# A helical minibinder on Barstar, substitution by substitution

The starting design was a 63-residue minibinder that laid its second and third helices against a largely helical, acidic face of Barstar, the inhibitor of barnase. Nothing here was tested at the bench: all structures and binding effects came from computation.

Target: MHRKLIEKNYIYICKYFEWEEKIKEEIINNSNDVLVVEIECENCKDKQSLMVEIANKLNFPSYFSYNWDSLDECLNDLEWIEFSSLIIVLRDTEYLLANEIYNLGYFYDIISDSLIEWNEGRNCNDYKTLSKIYCVLSTVENLNLLEKELKKCDIQKYI

Starting binder: FEELLRSMSVEELEELRDAYRAMIKAQDAEMDANPGKNTKAKAEYLLRLWRRRMLIKKELRGR

Predicted structure:
Amino acid sequence: MHRKLIEKNYIYICKYFEWEEKIKEEIINNSNDVLVVEIECENCKDKQSLMVEIANKLNFPSYFSYNWDSLDECLNDLEWIEFSSLIIVLRDTEYLLANEIYNLGYFYDIISDSLIEWNEGRNCNDYKTLSKIYCVLSTVENLNLLEKELKKCDIQKYI
Amino acid sequence: FEELLRSMSVEELEELRDAYRAMIKAQDAEMDANPGKNTKAKAEYLLRLWRRRMLIKKELRGR
Repeated sequence: MHRKLIEKNYIYICKYFEWEEKIKEEIINNSNDVLVVEIECENCKDKQSLMVEIANKLNFPSYFSYNWDSLDECLNDLEWIEFSSLIIVLRDTEYLLANEIYNLGYFYDIISDSLIEWNEGRNCNDYKTLSKIYCVLSTVENLNLLEKELKKCDIQKYI
Repeated sequence: FEELLRSMSVEELEELRDAYRAMIKAQDAEMDANPGKNTKAKAEYLLRLWRRRMLIKKELRGR
């Protein structure tokens, strides 16, 4: 419940019901320029299905090639979406890449790098001069397992 | 590796960054074409390539 933005990662963790019942409303009521996009991790059990879900929810353009390189490129571009603050919510991360767990660290590293690049201004341009992106990683039941998996990644030195 | 990067010119770093992107792309494609064999080791290699590319990008940013 008591989750803070980690200064360099811009990642929040919580149970999904906390996001749905409290946090989402608090953020939306206190800011009028927030876009929320929810990724259904139940649909993301392998690499290809993850690519499809993300592309659909973030409206990736037709040049998206459904691979890690193209994911990195599109996450750092986002010119087809208008936002000043974007929150990407991963719903029920227990399912995320559950059939290919060996890819989980790579995916989290891609996400974390993109969050840092956006929030430090390196992805901004004349049209998105102050854009910020945040990520909410949510669980059905076991937040401690999520924290354990994040500690295996380079990024959780800040969690 | 990081000591090597510090000795390189901006042009050399840009070429190395692009070479690592190409290696990452090729490894990703190879894993897609050949599922089920040495997958964990291949994924660890892919992650190592990615992290090296990030170090190159960090060096370029500091120039």

From helix 2, Arg21 paired with Barstar's Asp69 and Glu73, while Asp28 and Asp32 paired with its Lys47. Helix 3 rested on the target's Tyr102 and Tyr106, then ran basic side chains past its Asp72, Asp109, Asp113 and Glu117.

## Helix 3 along the tyrosines and carboxylates

The first mutant was T39L+L47Q. Thr39 had packed on Barstar's Tyr102, and Leu47 on its Tyr106. The pair was expected to make a stronger binder and became the current lead. Leu39 kept the tyrosine contact, while Gln47 packed on the target's Gly105, Tyr106 and Asp109 and hydrogen-bonded to Asp109 and the Gly105 backbone. An amide plausibly suited this partly polar spot, though either substitution could have contributed.

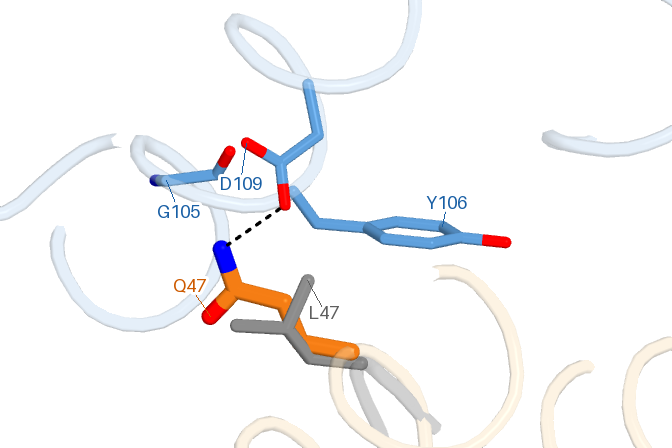
L47Q beside Barstar's Gly105, Tyr106 and Asp109, with the old side chain gray, the new one orange and target residues blue. Throughout, dashed lines are the polar contacts of just the one model drawn; the text follows the consensus of the predictions, so the two can differ.

K40R replaced a lysine that only grazed the target's Tyr102. Predicted binding was essentially unchanged, so the current lead stayed. Arginine made the same glancing contact.

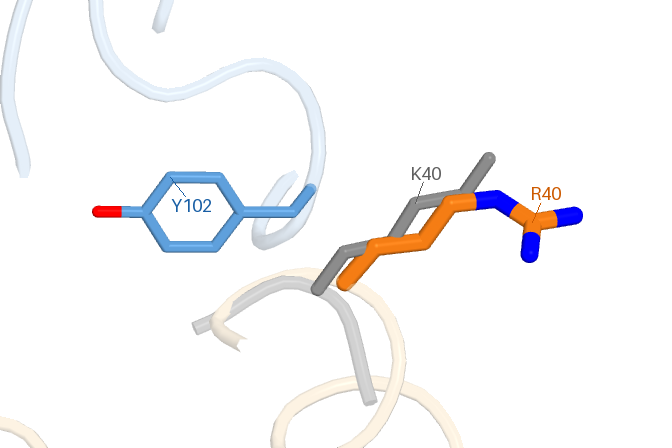
K40R near Barstar's Tyr102.

Next came R51K+K57R+K58A. Arg51 had paired with Barstar's Asp109 and Asp154, Lys57 with its Asp113, and Lys58 had no lasting partner. This mutant was expected to be a stronger binder, and all three substitutions were carried forward. Lys51 kept both salt bridges, and Arg57 reached the target's Asp72 as well as Asp113. Arginine's broad charged head may have helped it span those acids.

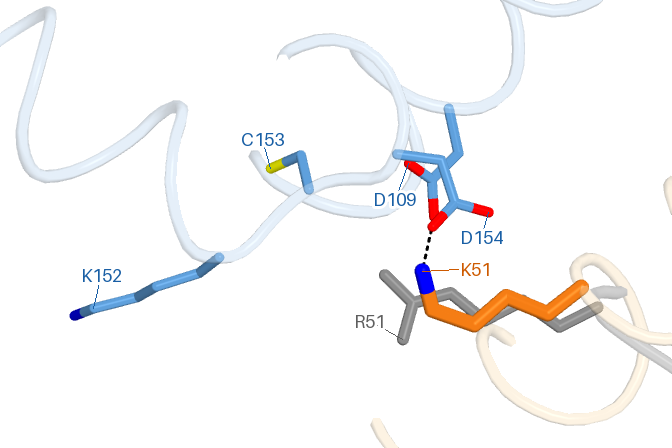
R51K with Barstar's Asp109, Lys152, Cys153 and Asp154.

K51R alone then reversed one of those substitutions, at the lysine bridging the target's Asp109 and Asp154. A weaker binder was expected. Arg51 held both bridges, but the binder's Trp50 and Met54 stopped packing on Barstar's Asp109, and Arg53 lost its bridge to the target's Asp72. The bulkier head group seemed to unsettle its neighbors.

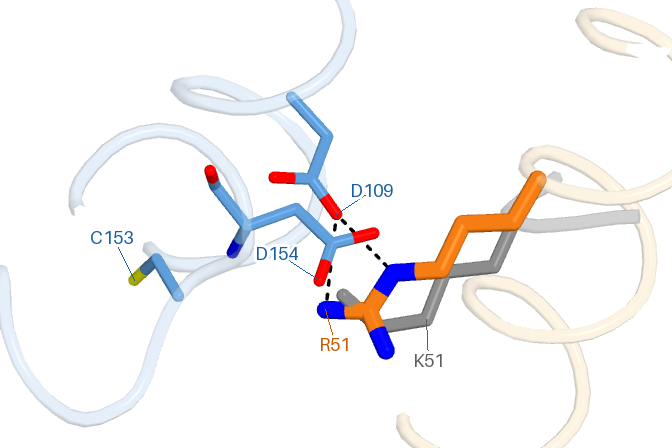
K51R with Barstar's Asp109, Cys153 and Asp154.

In K40E+Q47L+M54S, Lys40 had lacked a steady contact, Gln47 had bonded to Barstar's Gly105 and Asp109, and Met54 had packed on its Asp109 and Asp113. The result was expected to be a much weaker binder. Glu40 merely brushed the target's Tyr102, and Leu47 packed without hydrogen bonding. Ser54 bonded to Barstar's Asp113, but Arg57 lost its bridge to that residue. The lost polar contacts and the added negative charge were both possible causes.

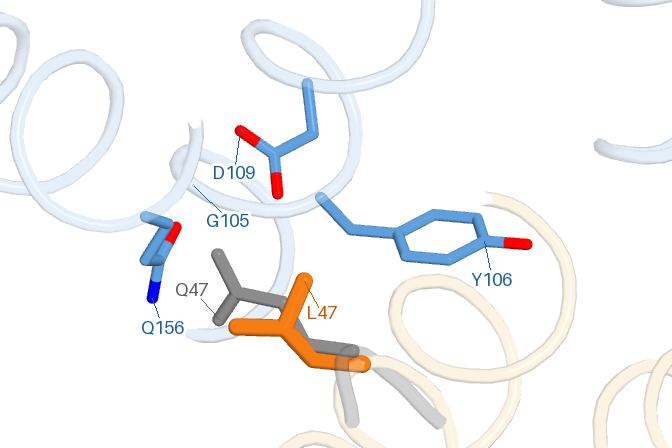
Q47L among Barstar's Gly105, Tyr106, Asp109 and Gln156.

Q47L+K51R altered two residues that both held the target's Asp109. It was expected to be a far weaker binder. Leu47 touched only Barstar's Tyr106, and Arg51 kept the Asp109 bridge but traded the target's Asp154 for the Cys153 backbone. Because the drop exceeded that of K51R alone, glutamine's hydrogen bonds probably mattered.

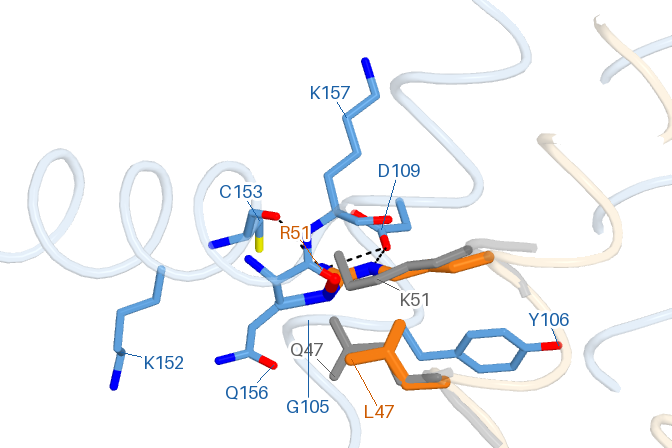
Q47L+K51R near Barstar's Gly105, Tyr106, Asp109 and Cys153.

E44A+W50I replaced a glutamate with no steady partner and a tryptophan spread across the target's Asp72, Tyr106, Asp109, Ile110 and Asp113. The mutant was expected to be a stronger binder and took over as the current lead. Ile50 touched only Barstar's Tyr106, and Gln47 lost its bond to the Gly105 backbone. However, the binder's Met31 now packed on the target's Tyr102, Arg53 packed on its Asp72, and the Ala43 backbone bonded to its Tyr106. A smaller side chain may have let the helices settle, or shedding a negative charge may have helped; the two were not separated.

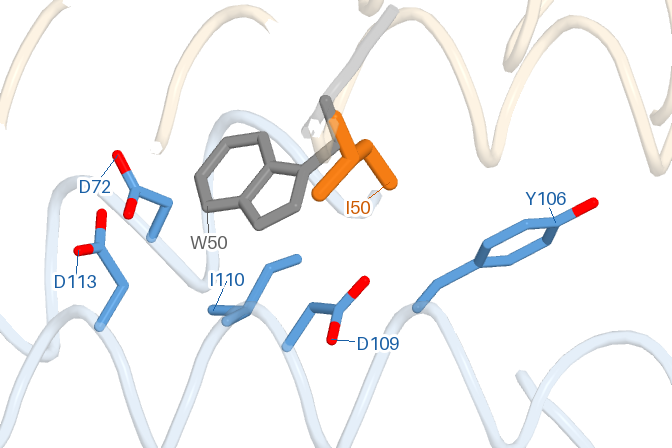
W50I against Barstar's Asp72, Tyr106, Asp109, Ile110 and Asp113.

L39P+M54A+R57K changed the leucine on Barstar's Tyr102, the methionine on its Asp109 and Asp113, and the arginine between its Asp72 and Asp113. This was expected to be a much weaker binder, and no reliable complex emerged. Proline could have distorted helix 3, while the other substitutions reduced packing and reach.

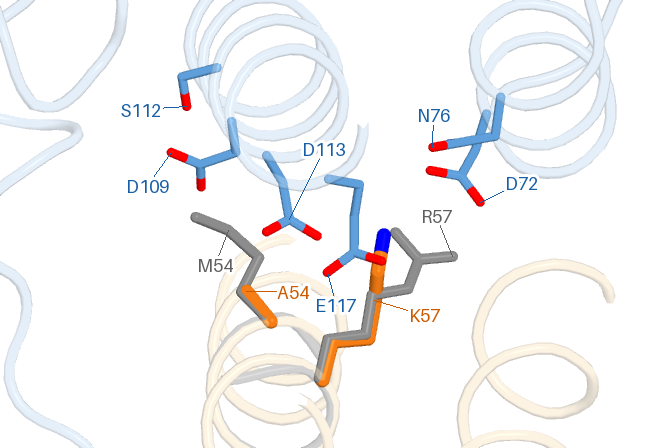
R57K and M54A overlaid on the current lead's pose, near Barstar's Asp72, Asp109 and Asp113.

## Helix 2 at Lys47, Trp68 and Asp69 of Barstar

D28P replaced an aspartate that paired with the target's Lys47, packed on its Trp68 and hydrogen-bonded to that tryptophan's backbone. The expectation was a far weaker binder. The design adopted a different pose, with Pro28 against Barstar's Ser62 and Tyr63. Proline could supply neither the charge nor the side-chain hydrogen bond, and likely strained the helix too.

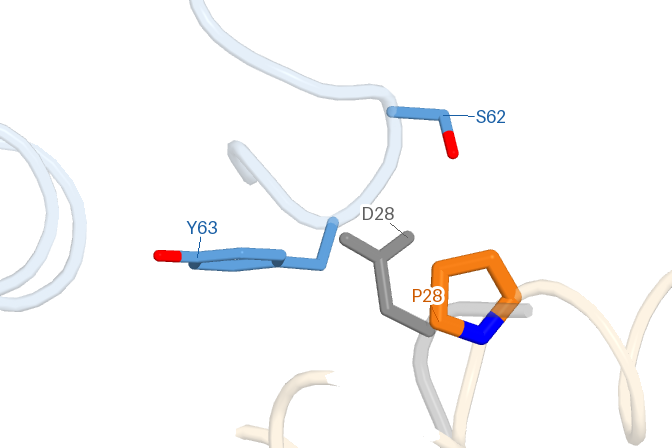
D28P near Barstar's Ser62 and Tyr63, with the earlier binder overlaid on the mutant's pose.

K25R changed a lysine that packed on the target's Asp69 without forming a salt bridge. Expected to be a stronger binder, it became the current lead. Arg25 kept the packing and added a bridge to Asp69, probably because its longer side chain brought the charge within range.

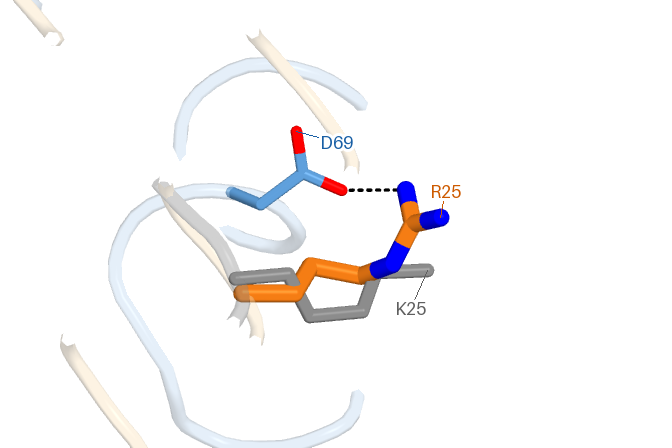
K25R beside Barstar's Asp69.

## The tyrosine patch and its flanks

In A43H+L46A+R57K, Ala43 had packed on Barstar's Tyr102 and bonded through its backbone to Tyr106. Leu46 had packed on that same Tyr106, and Arg57 had bridged the target's Asp72 and Asp113. A much weaker binder was expected. The pose shifted: His43 lacked the backbone bond, Lys57 engaged Barstar's Asp109, Ser112 and Asp113, and Arg21 lost its bridges to the target's Asp69 and Glu73. Histidine may have been too large for the alanine's place, though it was not tried alone.

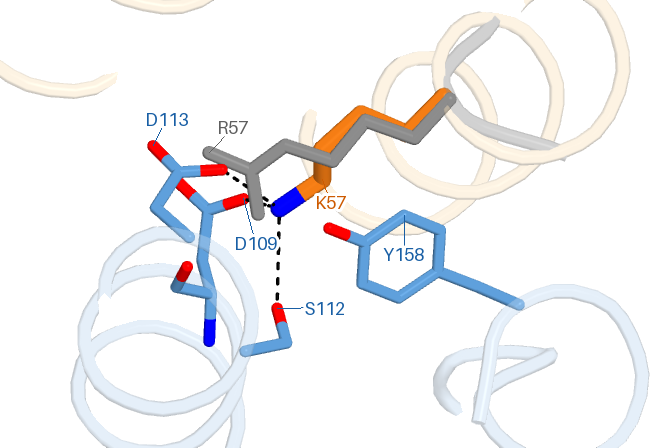
R57K near Barstar's Asp109, Ser112 and Asp113, with the earlier binder overlaid on the mutant's pose.

I24P+A43D+L46M combined a substitution at Ile24, which just brushed the target's Asp69, with two at residues resting on its tyrosines. It was expected to be a far weaker binder and could not be placed with confidence. A proline within helix 2 and a charge pressed against an aromatic ring were both plausible liabilities.

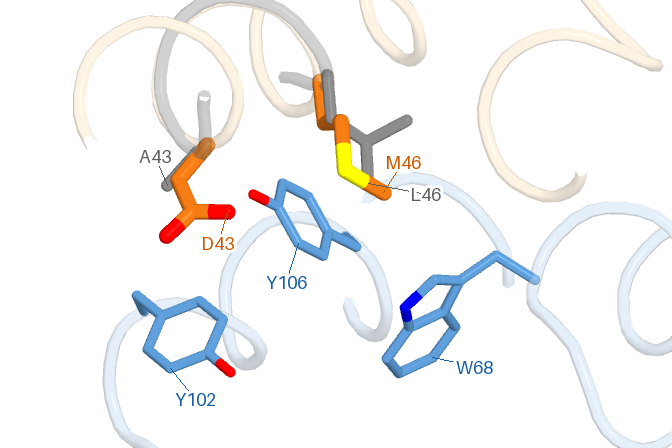
A43D and L46M overlaid on the current lead's pose, by Barstar's Trp68, Tyr102 and Tyr106.

Q47M+R61L swapped out the glutamine bonded to Barstar's Asp109 and the arginine paired with its Asp113 and Glu117. This too was expected to be a much weaker binder, with no dependable pose. Both substitutions put hydrocarbon-rich side chains opposite carboxylates, presumably leaving those charges without partners.

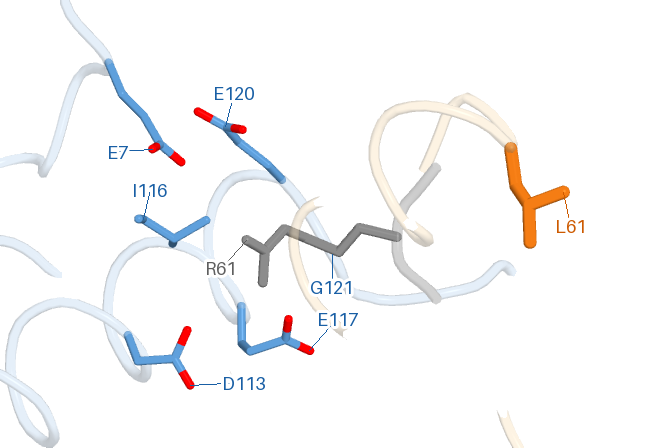
R61L overlaid on the current lead's pose, near Barstar's Asp113, Ile116 and Glu117.

L39M+A43K altered two residues that packed on the target's Tyr102. The prediction pointed to a far weaker binder, and its placement was uncertain. Lysine probably did not fit where alanine had let the backbone approach Barstar's Tyr106.

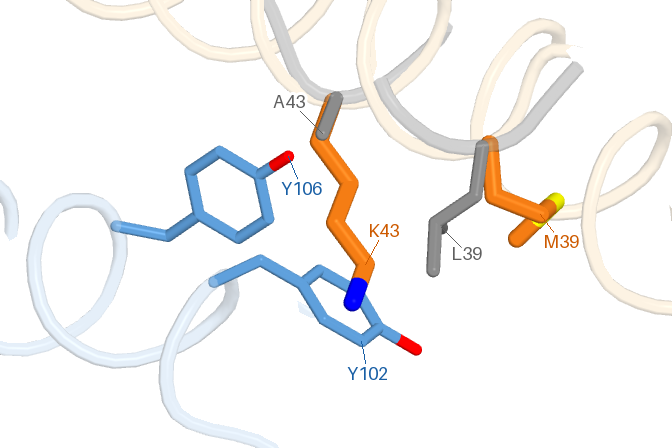
A43K and L39M overlaid on the current lead's pose, by Barstar's Tyr102 and Tyr106.

L39V+A43L changed the same two Tyr102 contacts using only nonpolar residues. Again a much weaker binder was expected, without a trustworthy complex. Larger residues at binder position 43 had now fared badly whether charged or nonpolar, which suggested a size limit, although each came with other substitutions.

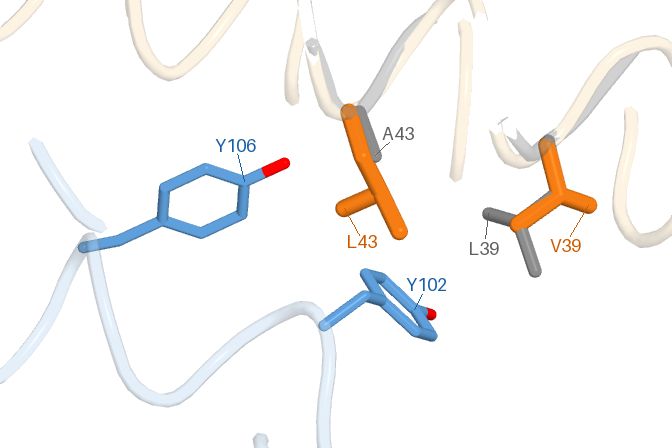
A43L and L39V overlaid on the current lead's pose, by Barstar's Tyr102 and Tyr106.

## The carboxylates facing both helices

L46M+K51E replaced the leucine on Barstar's Tyr106 and the lysine paired with its Asp109. The mutant was expected to be a far weaker binder, and no convincing pose was found. Repulsion between Glu51 and the target's aspartate was a likely reason, though Met46 could not be ruled out.

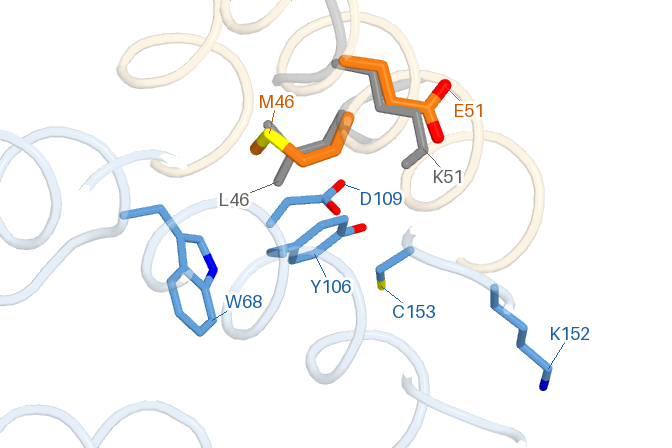
K51E and L46M overlaid on the current lead's pose, near Barstar's Tyr106, Asp109 and Lys152.

Q47L+K51R+M54S changed three residues that all touched the target's Asp109, by hydrogen bond, salt bridge and packing respectively. It was expected to be a much weaker binder and gave no well-defined complex. Disturbing that cluster from several sides probably loosened the middle of helix 3.

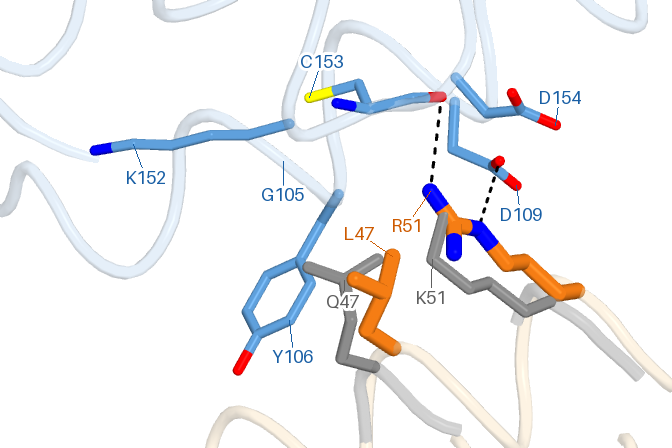
K51R and Q47L near Barstar's Gly105, Tyr106, Asp109 and Asp154.

R21Q+D28N neutralized the arginine paired with Barstar's Asp69 and Glu73 and the aspartate paired with its Lys47. A far weaker binder was expected here as well, with the pose unresolved. Amides could still hydrogen-bond, so helix 2 seemed to need at least one of these charges.

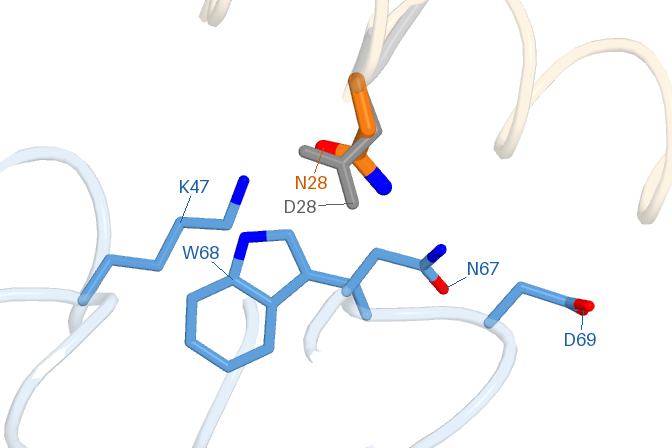
D28N overlaid on the current lead's pose, by Barstar's Lys47, Asn67, Trp68 and Asp69.

## The whole interface

The best design overall was the lead that followed K25R, carrying K25R+T39L+E44A+L47Q+W50I+R51K+K57R+K58A. It was expected to be a far stronger binder than the start, and its interface was modelled with confidence.

Final binder: FEELLRSMSVEELEELRDAYRAMIRAQDAEMDANPGKNLKAKAAYLQRLIKRRMLIRAELRGR

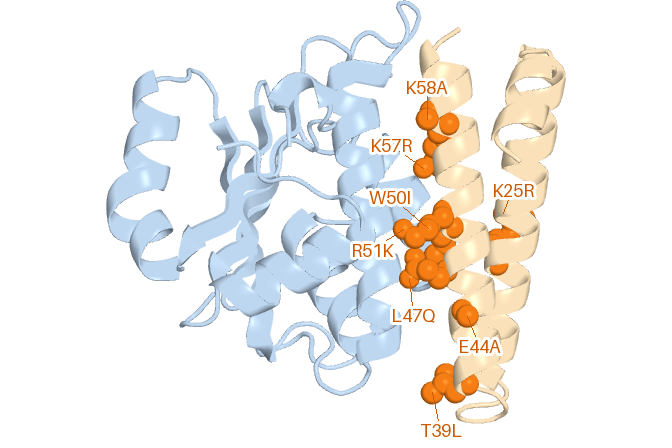
The final complex, with Barstar pale blue, the binder pale orange and the substituted side chains as orange spheres.

The predictions favored charge matching around a compact nonpolar core. On helix 2, that meant Arg21 and Arg25 facing Barstar's Asp69, with Asp28 and Asp32 facing its Lys47. The target's Tyr102 and Tyr106 were covered by the binder's Met31, Leu39, Leu46, Ile50 and a small Ala43. Barstar's Asp109 was best served by a hydrogen-bonding Gln47, lysine rather than arginine at 51, and packing from Met54. The binder's Arg53, Arg57 and Arg61 completed the interface along the target's Asp72, Asp113 and Glu117.

The predictions argued against prolines in either helix, anything larger than alanine at binder position 43, nonpolar residues at 47, and neutralized or reversed salt bridges. Much of that evidence came from combined substitutions; only K25R, K40R, K51R and D28P were tried alone.